The starting design is a 73-residue minibinder modelled against an aminoglycoside phosphotransferase (APT) family kinase protein from the Terrabacteria group, possibly a single domain of it.

Target sequence: MNKSITEGKIKQLSYRVDPQSKLLYSQELEGGVSAQVTMIEVEYPNGQKRKMIVRQHGEIDIKRNPQIAVDEFKLLKILHSFGLPTPEPYYLESSGEIFSTPCIVMGYIEVKHSLHLFV

Starting design: MTDEEELRRKIEEYEEPFKELAKALKDEGIPFSFLRDYFGPDYLSSAHPSLRLFIIAFLAYVDNGPFPFPFRR

A model of the two together, with the target as the first chain:
Amino acid sequence: MNKSITEGKIKQLSYRVDPQSKLLYSQELEGGVSAQVTMIEVEYPNGQKRKMIVRQHGEIDIKRNPQIAVDEFKLLKILHSFGLPTPEPYYLESSGEIFSTPCIVMGYIEVKHSLHLFV
Amino acid sequence: MTDEEELRRKIEEYEEPFKELAKALKDEGIPFSFLRDYFGPDYLSSAHPSLRLFIIAFLAYVDNGPFPFPFRR
Repeated sequence: MNKSITEGKIKQLSYRVDPQSKLLYSQELEGGVSAQVTMIEVEYPNGQKRKMIVRQHGEIDIKRNPQIAVDEFKLLKILHSFGLPTPEPYYLESSGEIFSTPCIVMGYIEVKHSLHLFV
Repeated sequence: MTDEEELRRKIEEYEEPFKELAKALKDEGIPFSFLRDYFGPDYLSSAHPSLRLFIIAFLAYVDNGPFPFPFRR
């Protein structure tokens, strides 16, 4: 995928997640053949910054399960509501208006977070 | 006591949360096959060890089979 086109689409997506936020940067992360993962950082009007993950499902996964993005979004909502240290899903983009395949915008979780709420 | 034994005891304490989580997932129509695919080896290898053990125990609970707490190589 062309990087300049992808950066424009990521900026459009970040605007849909929160029109009052500003995209500071994005960075593609190493992903498997079936998914693309991009880390982004945004800044809110109060000066707070947040890292988020954009997870794009590949055509192979969508062919096998056309509901994969919806299922992942529902799964993440439920896990987060149970207090698990998993990404909070913020936005499901499945219209095809931004990317040709569905994607989810979710919170970035640092690996160092433990299940201290459960221990 | 080992860390693995301590985590297993705490996971056994979570049987009621496991029931509630499984019901929530079932009510949304999320199939077990999706859970197994989503929480595959790549996901588990990158997750915090405590979350990894929780997920492994939960999947064992949902599958109704006895699963050890294995570390996959």

The binder's first two helices lie along a target helix, with Leu21, Ala24 and Leu25 against the target's Ile78, Leu79 and Phe82. Binder Phe34, Leu35, Tyr38 and Phe39 surround target Leu75, and Tyr38 hydrogen-bonds to target Glu72. From the fourth helix, Leu51 and Phe54 reach target Leu84, Pro85 and Leu115. All structures and binding outcomes here are predicted, not measured.

## Variant 1

Incorporating Leu21Ile and Leu25Lys is predicted to reduce affinity sharply. Binder Leu21 originally packs against target Leu79 and Phe82, and Leu25 against Ile78; the variant has no reliable placement. Branching near the backbone and a charge on this nonpolar surface could each be responsible.

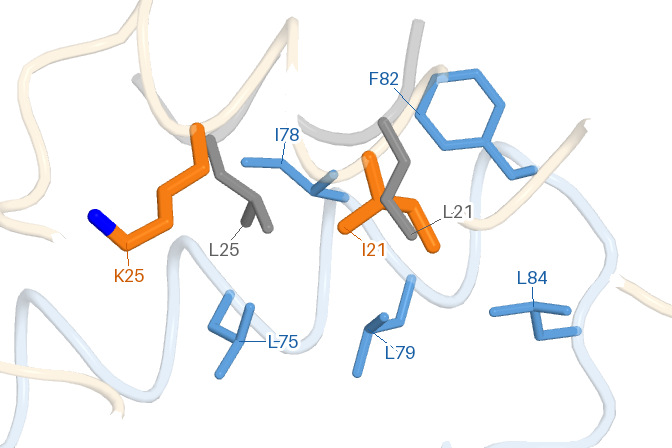
Leu21Ile and Leu25Lys by target Ile78, Leu79 and Phe82, with old side chains gray, new ones orange and target residues blue. Here and below, any dashes link polar atoms that lie close in one sampled model; the discussion ignores those that don't recur across predictions.

## Variant 2

When Ala47Pro and His48Asn are introduced, the predicted complex is about as tight as before. Pro47 gains contact with target Val111, while Asn48 trades the histidine's contacts with target Lys112 and His113 for Pro85. Gains and losses may cancel, and the starting design remains the running best.

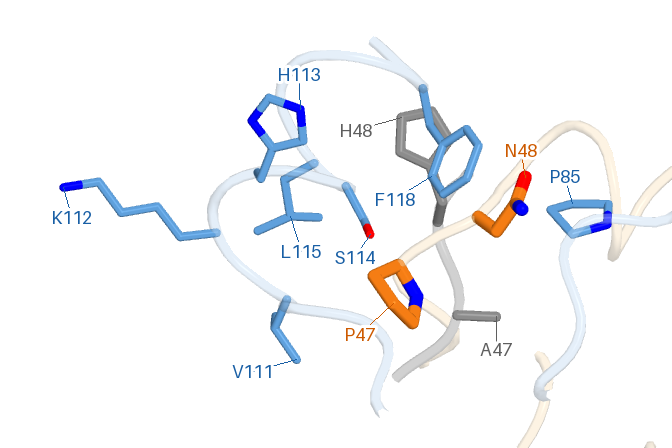
Ala47Pro and His48Asn near target Pro85, Val111, Lys112 and His113.

## Variant 3

The variant carrying Pro17Arg, Ile30Val and Tyr43Trp is predicted to bind more tightly than the running best. Pro17 only grazes target Phe82, whereas Arg17 hydrogen-bonds to its backbone. Val30 keeps target Lys74 but gives up Leu75, and Trp43 makes no consistent contact here. The new bond and the removal of a helix-disrupting proline are plausible causes, though no change is isolated. All three are carried forward.

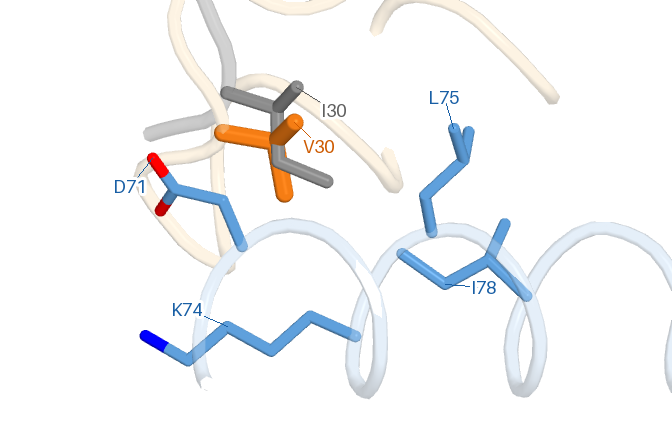
Ile30Val beside target Lys74 and Leu75.

## Variant 4

Swapping in Phe34Gln and Leu51Asn is expected to leave a much weaker binder. Gln34 gains a hydrogen bond to target Asn65 but loses the ring's packing on Leu75, and Asn51 leaves target Leu84 for Pro85 and Phe118. The binder shifts, and its Tyr38 loses the bond to target Glu72. Polar amides appear to be poor substitutes for this hydrophobic pair.

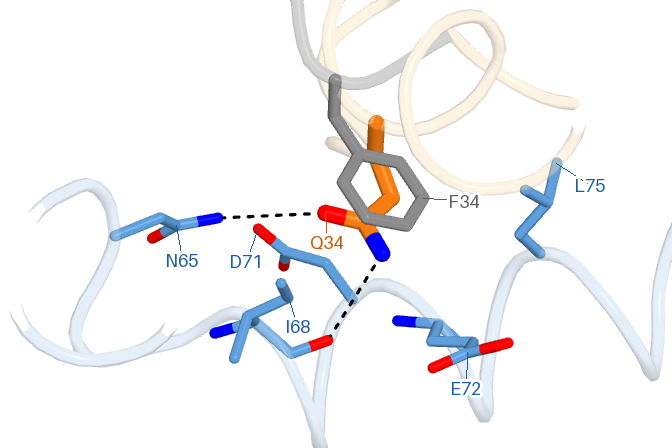
Phe34Gln among target Asn65, Asp71, Glu72 and Leu75.

## Variant 5

Versus the running best, the variant with Ser45Thr, Ala47Pro and Arg72Ala is predicted to be the weaker binder. None of these binder positions touches the target consistently, before or after. Binder Leu25 loses target Leu75 and Ile78, but the contacts do not explain how these changes would cause that.

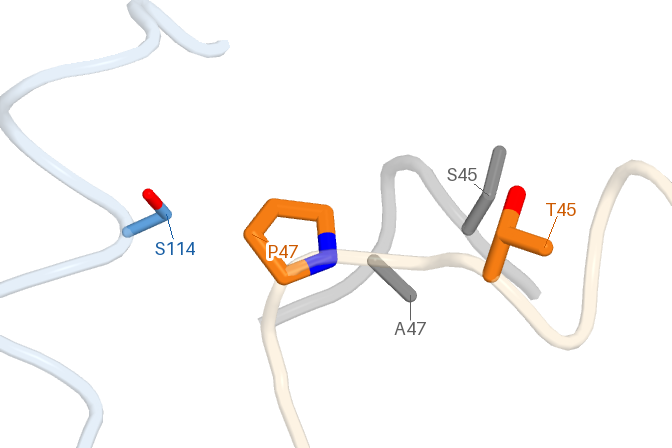
Ser45Thr and Ala47Pro near target Ser114.

## Variant 6

With Ile11Ala, Tyr14His and Ser50Asp in place, the target is predicted to be engaged about as well as by the running best. Neither the old nor the new side chains make steady contact in these models, which may explain the tolerance. The changes are not kept.

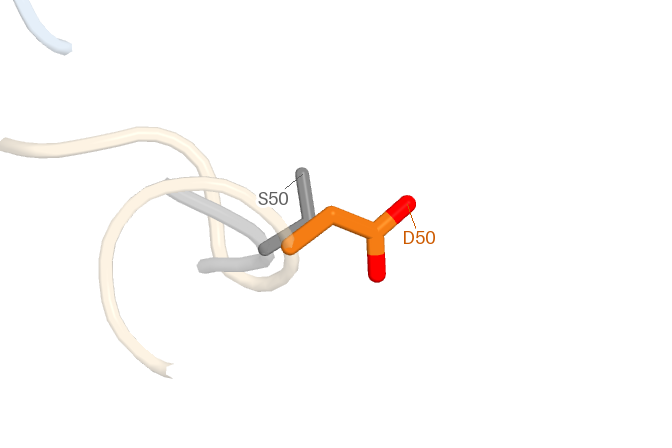
Ser50Asp, with no target residue close enough to draw.

## Variant 7

Incorporating Glu28Trp and Leu35His is expected to lower affinity greatly. In the running best, Glu28 rests on target Ile78 and forms a backbone hydrogen bond with Lys74, while Leu35 covers target Leu75. The variant does not dock convincingly, perhaps because tryptophan is too bulky or histidine too polar for its site.

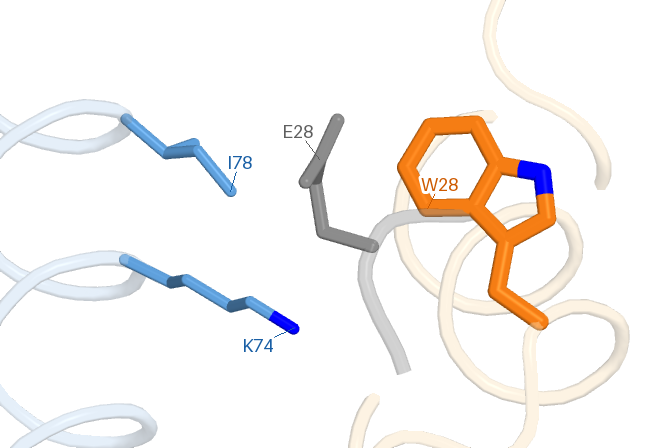
Glu28Trp by target Lys74 and Ile78, with the variant laid onto the earlier design's pose.

## Variant 8

When Leu25Ala, Phe34Asn and Ser46Ala are introduced, the predicted complex is far weaker. No dependable binding mode emerges. Binder Ser46 has no steady contact to lose, but Leu25 and Phe34 both cover target Leu75, and shortening them probably removes essential hydrophobic packing.

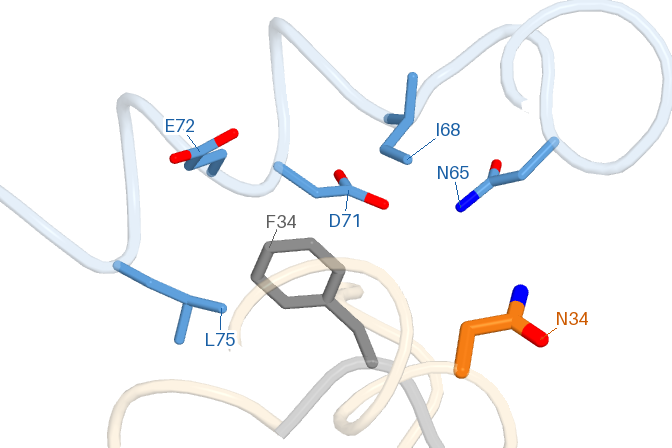
Phe34Asn near target Asp71, Glu72 and Leu75.

## Variant 9

The variant combining Glu20Thr, Val30Thr and Phe39Leu is predicted to bind much more loosely than the running best. The original residues touch target Phe82, Lys74 and Leu75, respectively, and the variant's position is uncertain. Losing the ring at 39 may matter, as may threonine's modest helix propensity at 20.

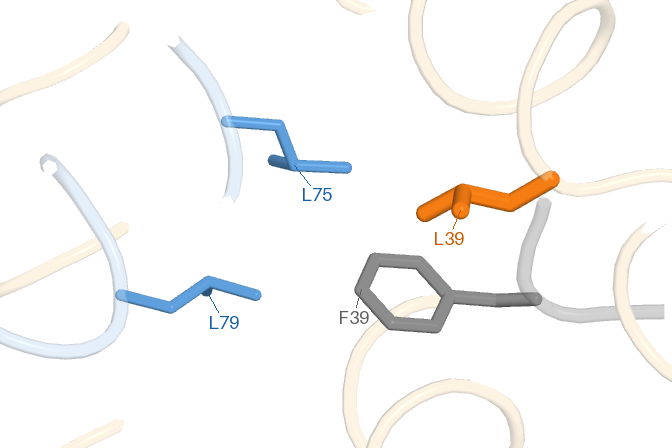
Phe39Leu beside target Leu75 and Leu79.

## Variant 10

Swapping in Ala24Leu and Ala47Asp is predicted to give a weaker binder. Leu24 adds target Phe82 to the alanine's contact with Ile78, and Asp47 newly brushes target Val111, Lys112 and His113. However, binder Leu25 and Phe39 both lose target Leu75, so the extra bulk at 24 may displace its neighbours.

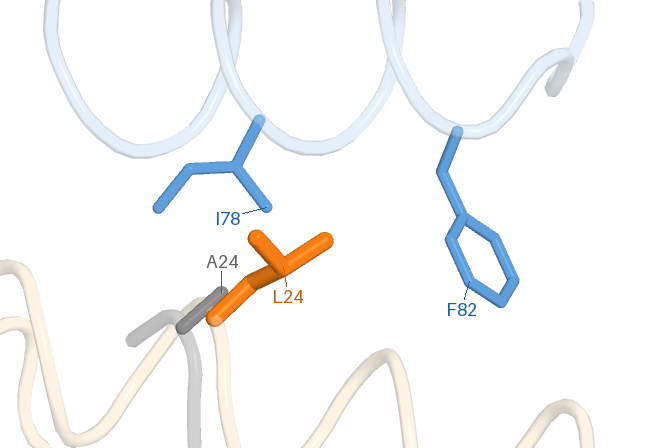
Ala24Leu against target Ile78 and Phe82.

## Variant 11

Versus the running best, the variant with Val30Leu, Phe34Val and Leu35Tyr is expected to bind less well. Leu30 extends to target Asp71 and Leu75, and Tyr35 retains Leu75, but Val34 no longer reaches target Glu72. The hydrogen bonds from binder Glu28 and Tyr38 also disappear, suggesting that the redistributed bulk spoils the fit.

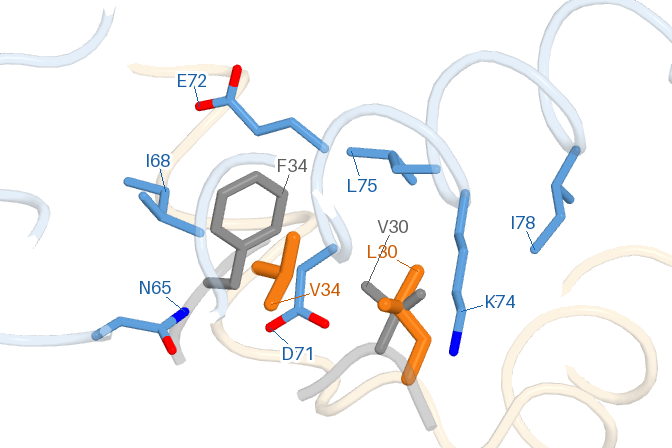
Val30Leu and Phe34Val near target Asp71, Glu72, Lys74 and Leu75.

## Variant 12

With His48Asn and Phe54Tyr in place, the target is predicted to be engaged better than by the running best. Asn48 leaves target His113 and lightly touches Pro85, while Tyr54 keeps the ring's packing on target Leu84. Binder Ala24 gains target Phe82, and Phe39 gains Leu79, suggesting closer seating. His48Asn brought no predicted gain in variant 2, but its companion changes differed, so the credit stays shared. Both changes are carried forward.

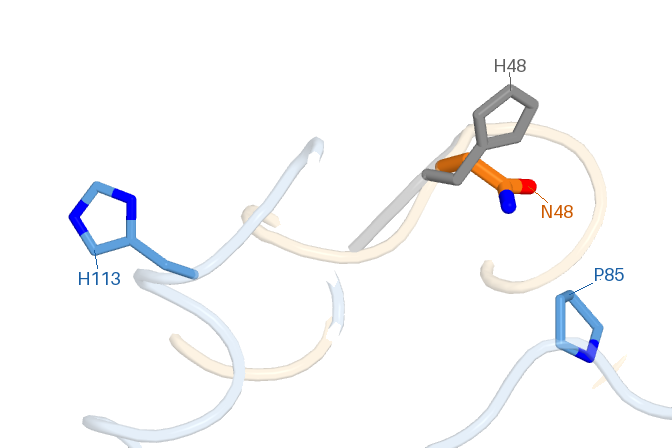
His48Asn near target Pro85 and His113.

## Variant 13

Incorporating Leu25Met, Ala47Pro and Ser50Asp is predicted to reduce affinity. Met25 holds target Leu75 but loses Ile78, Pro47 drops a faint contact with target Leu115, and Asp50 skims target Ser114 through Leu117. The other two changes have each appeared in a neutral variant, which tentatively points to methionine fitting less snugly than leucine.

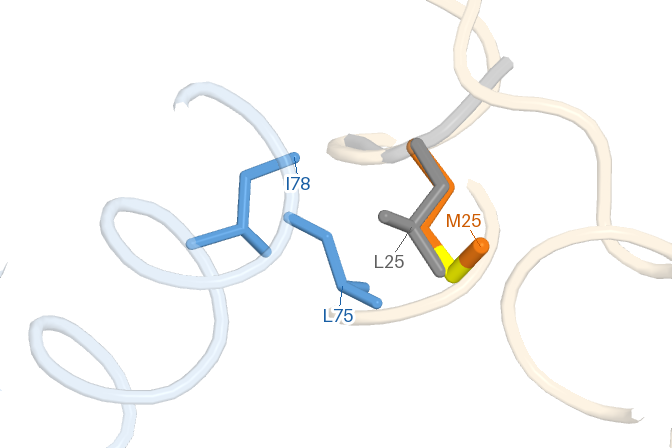
Leu25Met beside target Leu75 and Ile78.

## Variant 14

When Phe34Tyr and Leu51Tyr are introduced, the modelled complex is much weaker. Phe34 normally lies against target Asp71, Glu72 and Leu75, and Leu51 against Leu84, Pro85 and Thr86. The variant finds no settled position, possibly because one site cannot accommodate a hydroxyl or the other a ring.

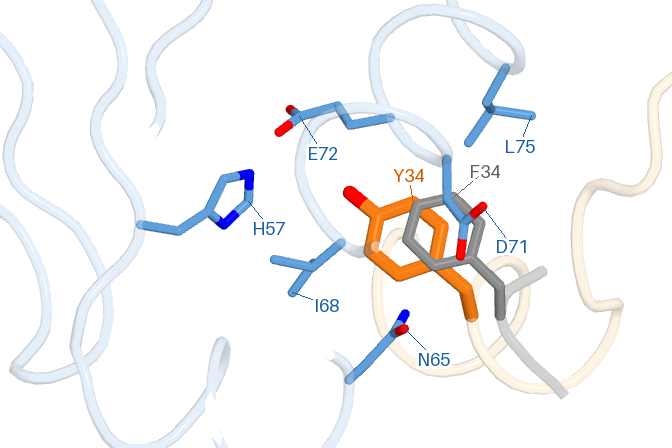
Phe34Tyr among target Ile68, Asp71, Glu72 and Leu75.

## Variant 15

The variant with Glu28Asp and Leu51Met is computed to be a looser binder than the running best. Asp28 preserves the glutamate's contacts with target Lys74 and Ile78. Met51 keeps target Leu84 and Pro85 but loses Thr86, and binder Phe39 loses target Leu79. Leucine's shape may therefore matter at 51, although aspartate's lower helix propensity could also contribute.

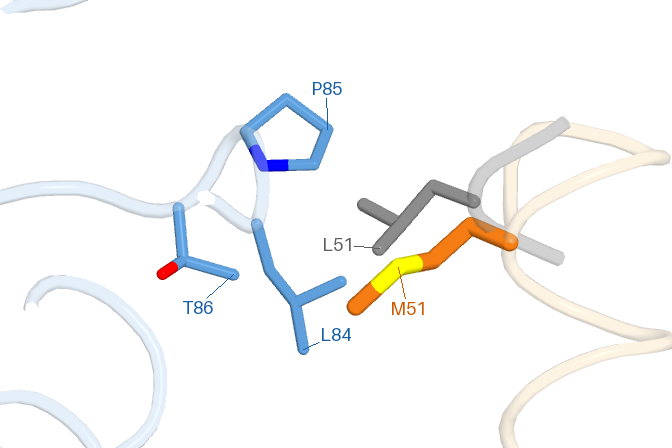
Leu51Met against target Leu84, Pro85 and Thr86.

## Variant 16

Swapping in Leu21Val, Tyr38Trp and Asn48Tyr is expected to weaken binding severely. The variant cannot be placed with confidence. Tryptophan lacks the hydroxyl with which Tyr38 presumably bonds to target Glu72, and valine may fall short of target Leu79 and Phe82. Tyr48 also adds bulk where asparagine just touches target Pro85.

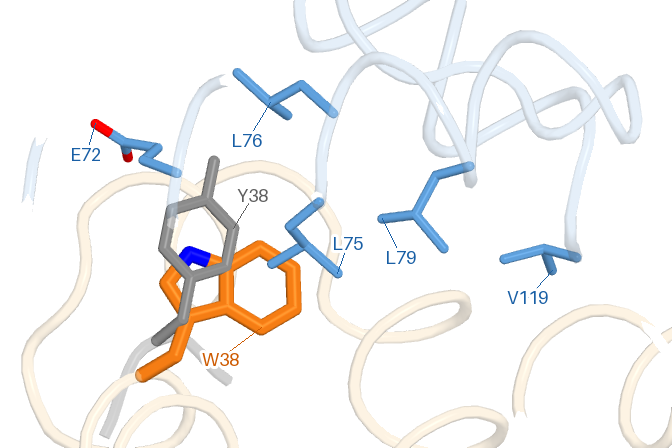
Tyr38Trp near target Glu72, Leu75 and Val119.

## Variant 17

Versus the running best, the variant with Leu21Ile, Ala24Gly and Leu51Arg is predicted to be a far weaker binder. No credible docked arrangement results. Isoleucine reshapes the contact with target Leu79 and Phe82, glycine removes the methyl group lying on Ile78 and Phe82, and arginine brings charge to target Leu84 and Pro85. Any of these could be responsible.

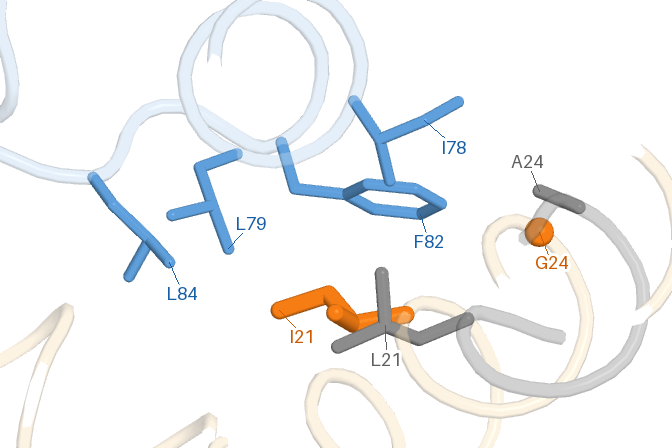
Leu21Ile and Ala24Gly by target Ile78, Leu79 and Phe82.

## The final design and the target's preferences

The overall best is variant 12, which carries Pro17Arg, Ile30Val, Tyr43Trp, His48Asn and Phe54Tyr. It is predicted to bind better than the starting design, with a confidently modelled interface in which Trp43 now packs against target Leu115.

Final design: MTDEEELRRKIEEYEERFKELAKALKDEGVPFSFLRDYFGPDWLSSANPSLRLYIIAFLAYVDNGPFPFPFRR

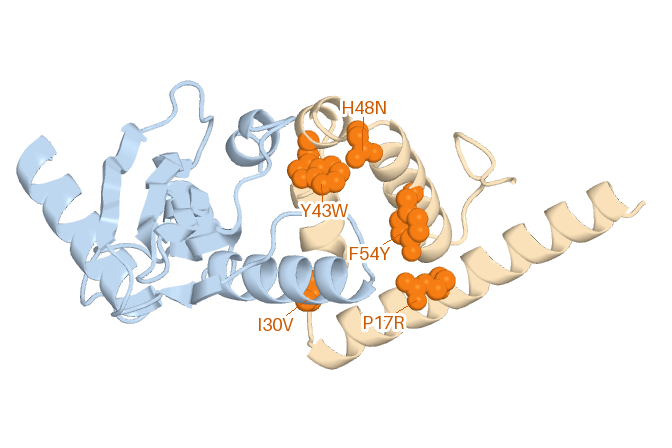
The whole final complex, with the target pale blue, the binder pale orange and side chains that differ from the start as orange spheres.

The predictions favor close hydrophobic cover of target Leu75, Ile78, Leu79 and Phe82, supplied by binder leucines at 21, 25 and 35, phenylalanines at 34 and 39, and a small alanine at 24. Beside this patch, they favor binder Leu51 and an aromatic ring at 54 against target Leu84. Hydrogen bonds border the core, linking binder Arg17 to the backbone of target Phe82, Glu28 to Lys74, and Tyr38 to Glu72. Binder positions 11, 14 and 50 appear more permissive.

Because every variant combines changes, the individual preferences remain inferences. The predictions disfavor polar or charged residues in the hydrophobic core, isoleucine or valine at 21, and added bulk at 24 or 38. Every variant that replaces binder Leu21, Leu25, Phe34 or Leu51 is predicted to bind less well, even when the replacement is similar, so this target appears to demand side-chain shape as well as hydrophobicity.